# Fitting a nanobody to a pyrin domain-containing protein

A protein surface that mixes hydrocarbon side chains with charged groups and exposed backbone poses a chemical problem. A binder gains by shielding the hydrocarbon from water, but pays for each polar group it buries without a partner. The helices and loops of this site, on a pyrin domain-containing protein from Pelobates, present such a mixture.

The target sequence, possibly a single domain of the protein: MARTTRGLILSALEDLLEVDFRRFKNHLNDATIITGFGPIPRGRLENADRMDTANIVYNHFSERNSLIATIITLEAIDQRSLADRLRNEIPANYQADLR

The starting nanobody: QVQLVETGGGLVQPGGSLKLSCAASGSSLSDYYNGWYRQAPGKQRELVATMLGEDLTISEDSVKGRFTISRDNAKNTVYLQMNSLKPEDTAVYYCNAISFRGRIKAYWGQGTQVTVSS

All structures here are predicted, and every verdict on binding is computed from them rather than measured. Residues are numbered sequentially along each chain, not by an antibody scheme. Each round makes swaps in the template, the best design so far, within its binding loops CDR1, CDR2 and CDR3.

## Round 1: I98E and I104G

Together, I98E and I104G in CDR3 are predicted to diminish binding sharply. In the template, Ile98 rests against target Ile34 and Ile72, while Ile104 covers a patch including target Ala31, Ile72 and Ala76. The variant cannot be placed reliably, but adding charge and removing hydrocarbon plausibly spoils this nonpolar fit.

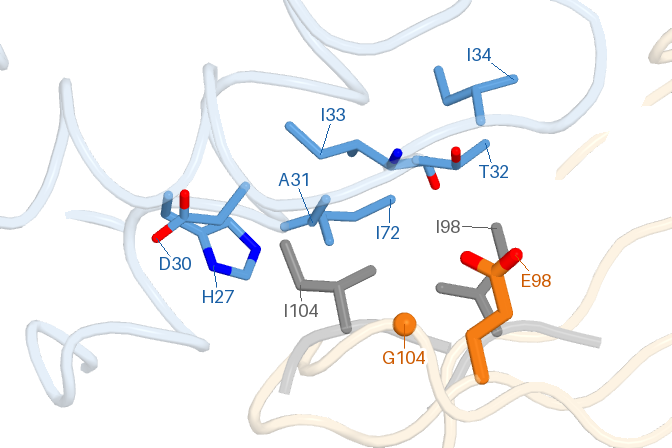
I104G and I98E near target Ala31, Ile34 and Ile72, with old side chains gray, new ones orange and target residues blue. These views use one predicted model apiece and draw its polar contacts as dashes; the description keeps to bonds found in a majority of the models.

## Round 2: I58E and I104V

With I58E in CDR2 and I104V in CDR3, predicted binding is much weaker. Binder Ile58 lies against target Arg64, Ile68 and Ile90, where a carboxylate may be costly to bury. Valine also trims the side chain at 104. Without a trustworthy pose, neither explanation can be checked.

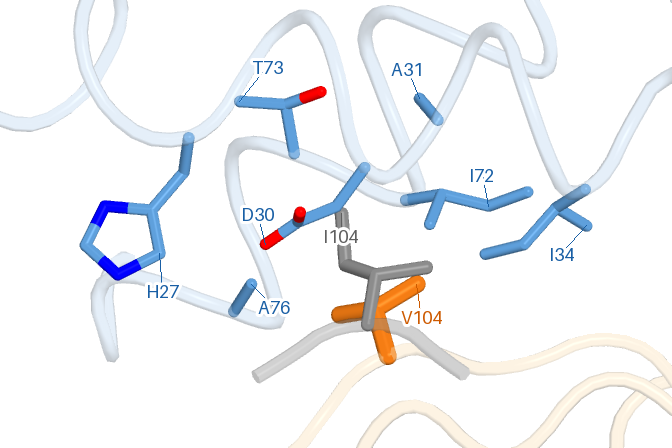
I104V beside target Ala31, Ile72, Thr73 and Ala76.

## Round 3: T57S and A106S

Predicted affinity is lower after T57S in CDR2 and A106S in CDR3. Ser57 loses threonine's backbone hydrogen bond and packing with target Ala96, and Ser106 gives up alanine's contact with target Ile33 and Ile34. Either loss could matter.

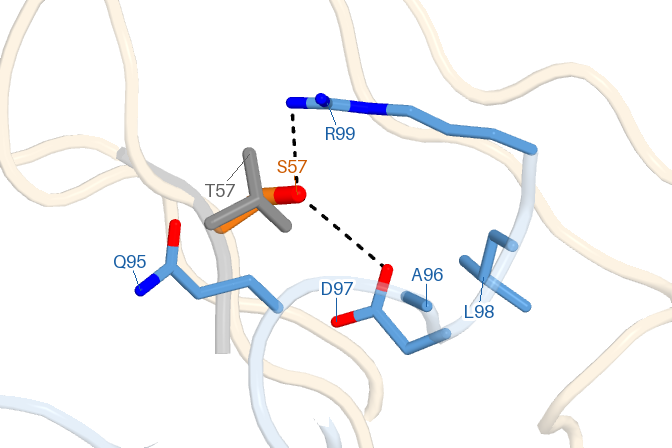
T57S beside target Gln95, Ala96 and Asp97.

## Round 4: I58L and K105L

The swaps I58L and K105L are predicted to diminish binding. Leu58 keeps target Ile90 but trades Arg64 and Ile68 for Tyr94, and nearby binder Leu52 loses its hold on target Ile68 and Arg87. CDR3 position 105 hardly meets the target in either form, so altered branching at 58 seems the likelier cause.

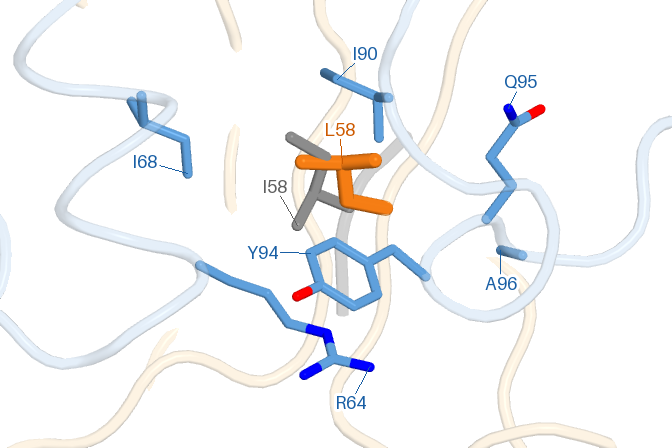
I58L among target Arg64, Ile68, Ile90 and Tyr94.

## Round 5: T57I and R103L

Predicted binding is essentially unchanged by T57I and R103L. Ile57 preserves the backbone bond and packing with target Ala96. In CDR3, Leu103 forfeits arginine's salt bridge to target Asp30, suggesting that this ion pair contributes little. The starting design remains the template.

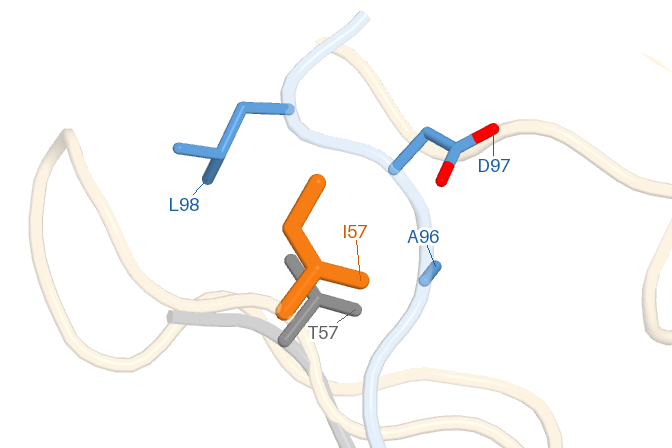
T57I beside target Ala96, Asp97 and Leu98.

## Round 6: D55N and L56F

D55N and L56F, neighbors in CDR2, are predicted to boost binding. Phe56 meets the same target residues as leucine, Arg87, Ile90 and Gln95, and binder Leu52 now reaches target Ile71. The broad ring may cover this patch better, although removing the charge at peripheral position 55 could also help. Both swaps enter the template.

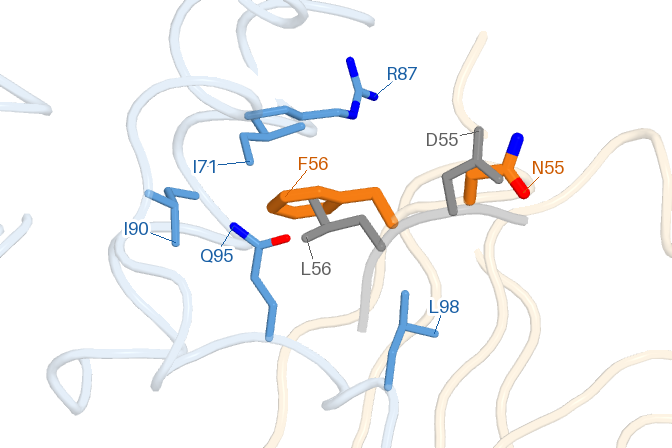
L56F and D55N near target Arg87, Ile90 and Gln95.

## Round 7: N55G and R103S

Predicted binding is weaker with N55G and R103S. Neither position makes much contact before or after, since Arg103 only grazes target Asp30 in this template. However, binder Leu52 and Thr57 lose backbone hydrogen bonds to target Arg87 and Ala96, respectively. Glycine's flexibility may loosen CDR2.

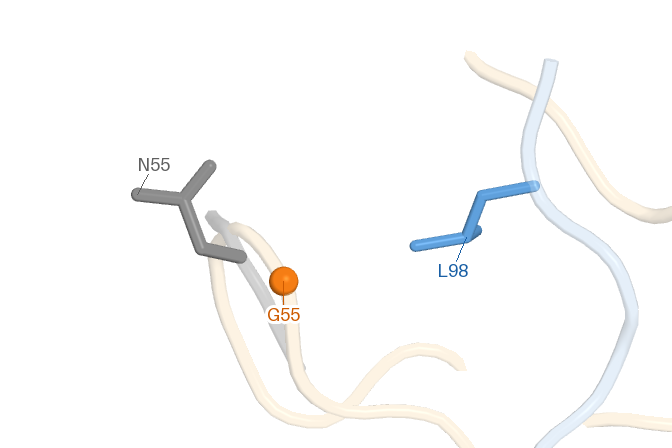
N55G near target Leu98.

## Round 8: L52Q and S59Y

L52Q and S59Y in CDR2 leave predicted affinity far lower. Leu52 nestles against target Ile68, Ile71 and Ile72, whereas polar Gln52 merely brushes target Arg87. Tyr59 retains serine's backbone bonds to target Arg64 and Tyr94 and adds packing, so suspicion falls mainly on position 52.

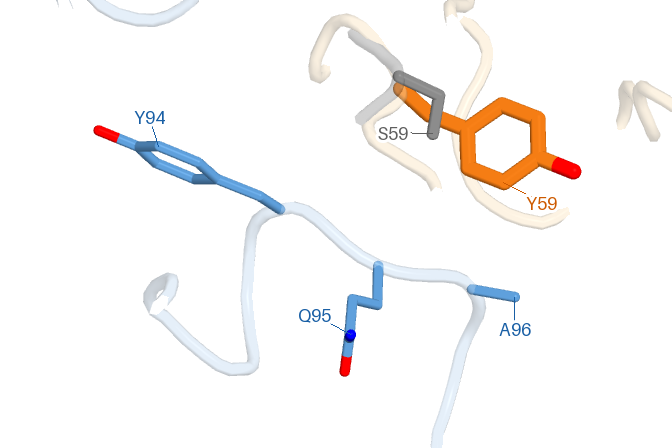
S59Y beside target Tyr94, Gln95 and Ala96.

## Round 9: Y33D and I104W

Combining Y33D in CDR1 with I104W is predicted to diminish binding greatly. Binder Tyr33 leans on target Ile72 and hydrogen-bonds to target Glu75 and Arg87. Aspartate is shorter and could repel that glutamate, while tryptophan may overfill the space at 104. Both ideas are tentative because the variant's placement is uncertain.

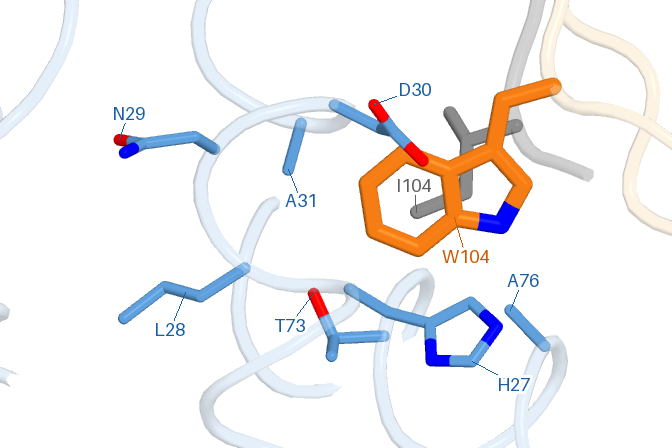
I104W, overlaid on the template's pose, near target His27, Ala31 and Thr73.

## Round 10: I58D and R103H

After I58D and R103H, predicted binding is far weaker. Asp58 forms a salt bridge with target Arg64 but leaves Ile68, and binder Leu52 loses target Ile71 and Ile72. His103 gives up only a marginal contact. The new ion pair apparently cannot repay the lost hydrophobic packing.

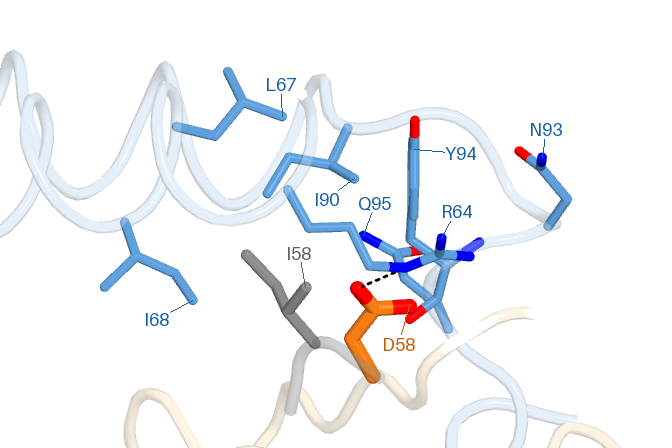
I58D among target Arg64, Ile68 and Tyr94.

## Round 11: L52Y and F100I

Predicted affinity is much lower with L52Y and the CDR3 swap F100I. Tyrosine may be too large for leucine's place among the target isoleucines, and Ile100 removes a ring that lay against target Glu75. No dependable pose emerges to distinguish these possibilities.

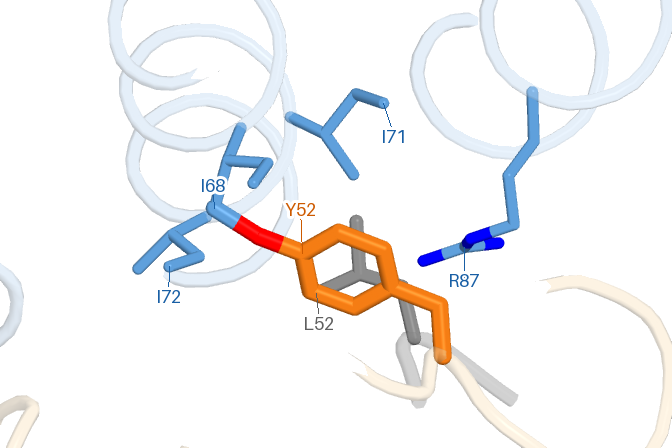
L52Y near target Ile68, Ile71, Ile72 and Arg87.

## Round 12: T57V and N96Y

T57V and the CDR3 swap N96Y are predicted to diminish binding. Val57 keeps the backbone bond to target Ala96 and adds contact with target Leu98. Binder Tyr96 presses on target Ile34, which asparagine only skimmed. These apparent gains do not explain the result.

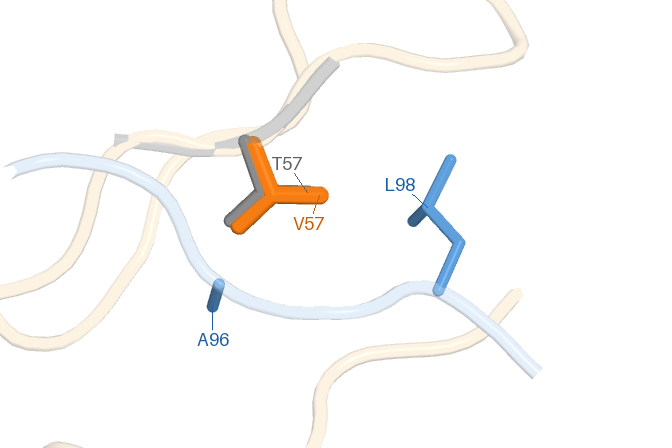
T57V beside target Ala96 and Leu98.

## Round 13: L52R and S59T

L52R with S59T makes predicted binding much weaker. Arg52 pairs with target Glu75, but abandons the isoleucines and brings positive charge close to target Arg87. Thr59 loses the backbone bond to target Tyr94. Again, a salt bridge seems a poor exchange for nonpolar packing.

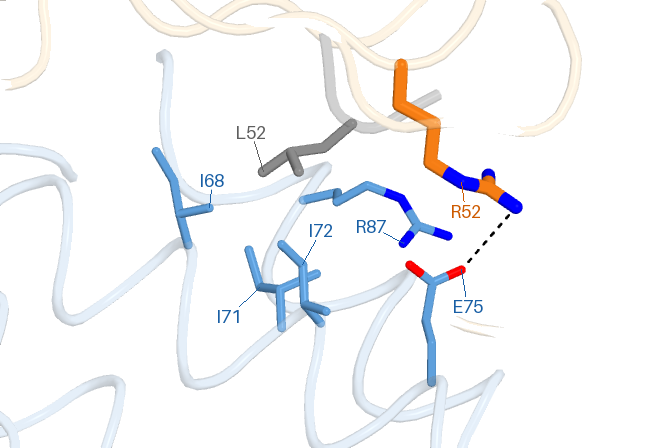
L52R near target Ile71, Glu75 and Arg87.

## Round 14: I98W and F100Y

Predicted binding is stronger with I98W and F100Y in CDR3. Where isoleucine touched target Ile34 and Ile72, Trp98 spans target Ile33, Ile68 and Ile72 and hydrogen-bonds to the Ile33 backbone. An indole suits such a spot, offering both a wide nonpolar face and an NH donor. Tyr100 keeps contact with target Glu75 and gains a backbone bond to target Ala76. Either swap may contribute, and both join the template.

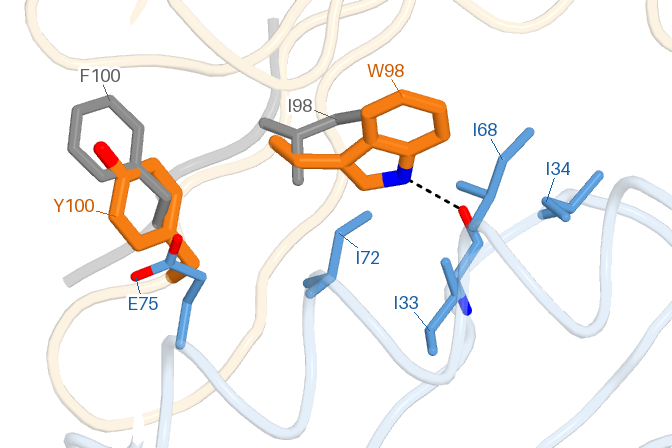
I98W and F100Y near target Ile33, Ile68, Ile72 and Glu75.

## Round 15: F56L and Y100H

F56L and Y100H are predicted to diminish binding markedly. Leu56 still meets target Arg87 and Ile90 but misses Gln95. His100 stays against target Glu75 without the backbone bond to Ala76. The larger rings may hold both loops in better positions.

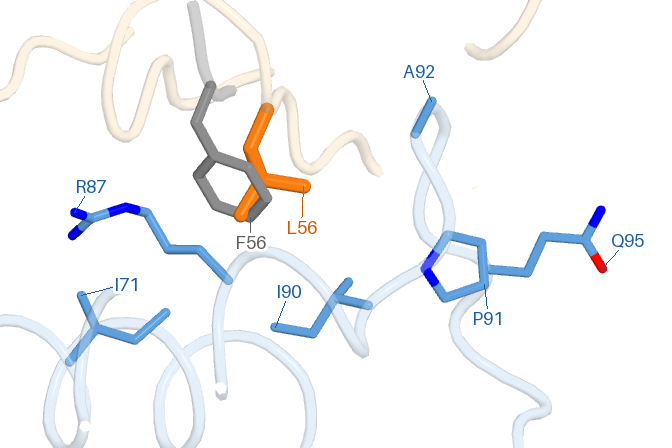
F56L beside target Arg87, Ile90 and Gln95.

## Round 16: G53Y and S59N

With G53Y and S59N in CDR2, predicted affinity is far lower. Binder Gly53 has no lasting target contact, but may permit a turn that tyrosine resists. Asparagine might instead disturb the backbone bonds at 59. The pose is too uncertain to tell.

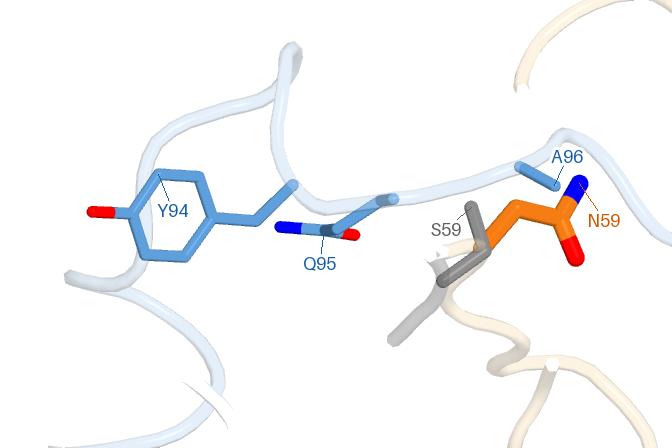
S59N, overlaid on the template's pose, beside target Tyr94, Gln95 and Ala96.

## Round 17: S59F and Y100M

S59F and Y100M leave predicted affinity about level. Phe59 keeps serine's backbone bonds and adds packing against target Ala96, while Met100 makes only glancing contact with target Glu75 and Ala76. A gain may offset a loss, and the template stands.

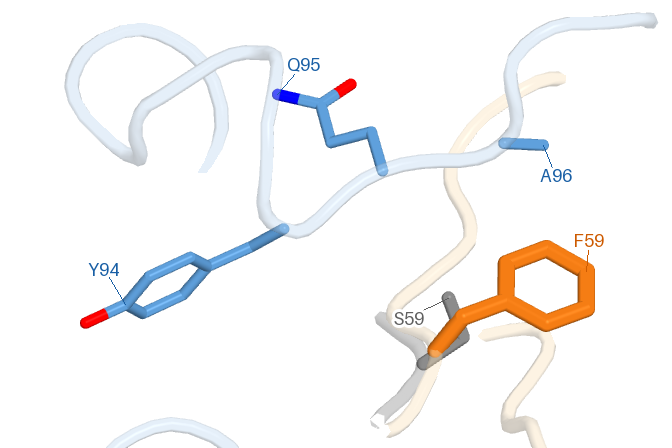
S59F beside target Tyr94, Gln95 and Ala96.

## Round 18: T50H and F56Q

Predicted binding is much weaker after the CDR2 swaps T50H and F56Q. His50 scarcely reaches target Ile68, on which threonine rested. Gln56 retains target Arg87 but loses Ile90 and Gln95. Both replacements probably cover the nonpolar surface less well.

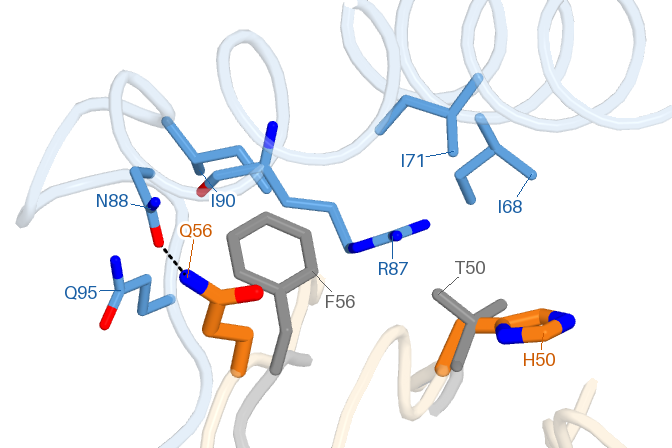
F56Q and T50H near target Ile68, Arg87 and Ile90.

## Round 19: T57A and S59I

Predicted affinity is higher with T57A and S59I. Ala57 bonds backbone to backbone with target Ala96, replacing the template threonine's side-chain bond, and touches target Leu98. Ile59 preserves the backbone bonds to target Arg64 and Tyr94 while adding packing against Ala96. The pair may seat CDR2 more snugly along this stretch, and both swaps are kept.

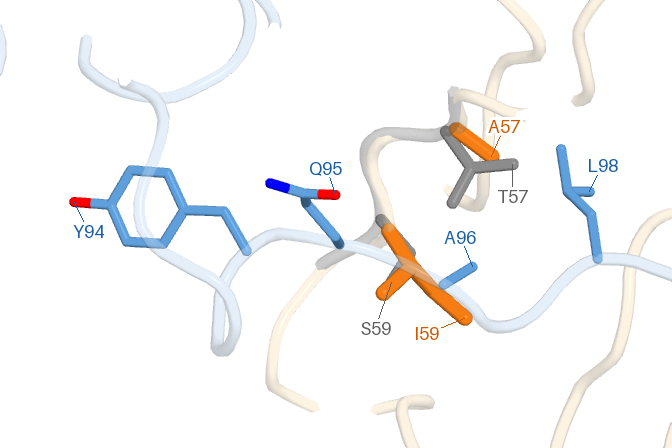
S59I and T57A beside target Tyr94, Ala96 and Leu98.

## The design with D55N, L56F, T57A, S59I, I98W and F100Y

The best design overall combines the swaps of rounds 6, 14 and 19. Its interface is modelled with confidence, and its predicted binding is far stronger than that of the starting nanobody.

Its sequence: QVQLVETGGGLVQPGGSLKLSCAASGSSLSDYYNGWYRQAPGKQRELVATMLGENFAIIEDSVKGRFTISRDNAKNTVYLQMNSLKPEDTAVYYCNAWSYRGRIKAYWGQGTQVTVSS

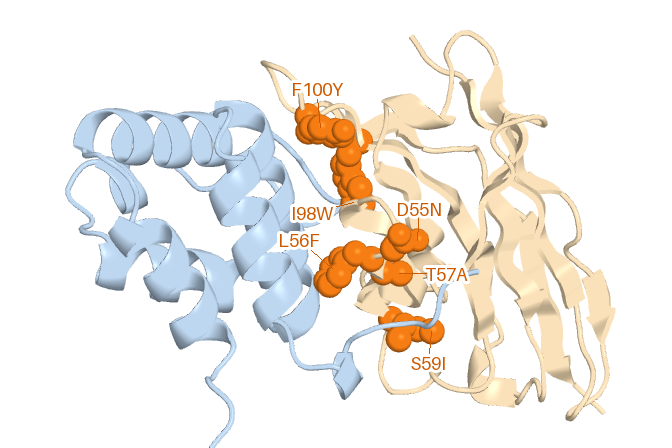
The whole complex, with the target pale blue, the binder pale orange and side chains that differ from the start as orange spheres.

## What this target wants from a binder

The predictions favor nonpolar cover for the target's helical Ile68, Ile71 and Ile72 and the surface around them. On the binder, that means leucine at 52, isoleucine at 58 and 104, and tryptophan at 98. They also favor aromatic rings where charged target side chains border this patch: binder Phe56 against Arg87, and binder Tyr33 and Tyr100 against Glu75. Because the swaps come in pairs, each individual preference is an inference.

Along target Tyr94 to Leu98, the predictions favor backbone pairing supported by hydrocarbon side chains, with alanine at binder position 57 and isoleucine at 59 the best combination tried. Binder Arg103 appears less important.

Predicted binding is weaker in every variant that puts a charged or polar residue at binder position 52, 56 or 58, places glutamate at 98, or replaces Ile104. Exchanges to or from glycine in CDR2 also warrant caution. Above all, the predictions favor keeping hydrophobic packing over trading it for a salt bridge.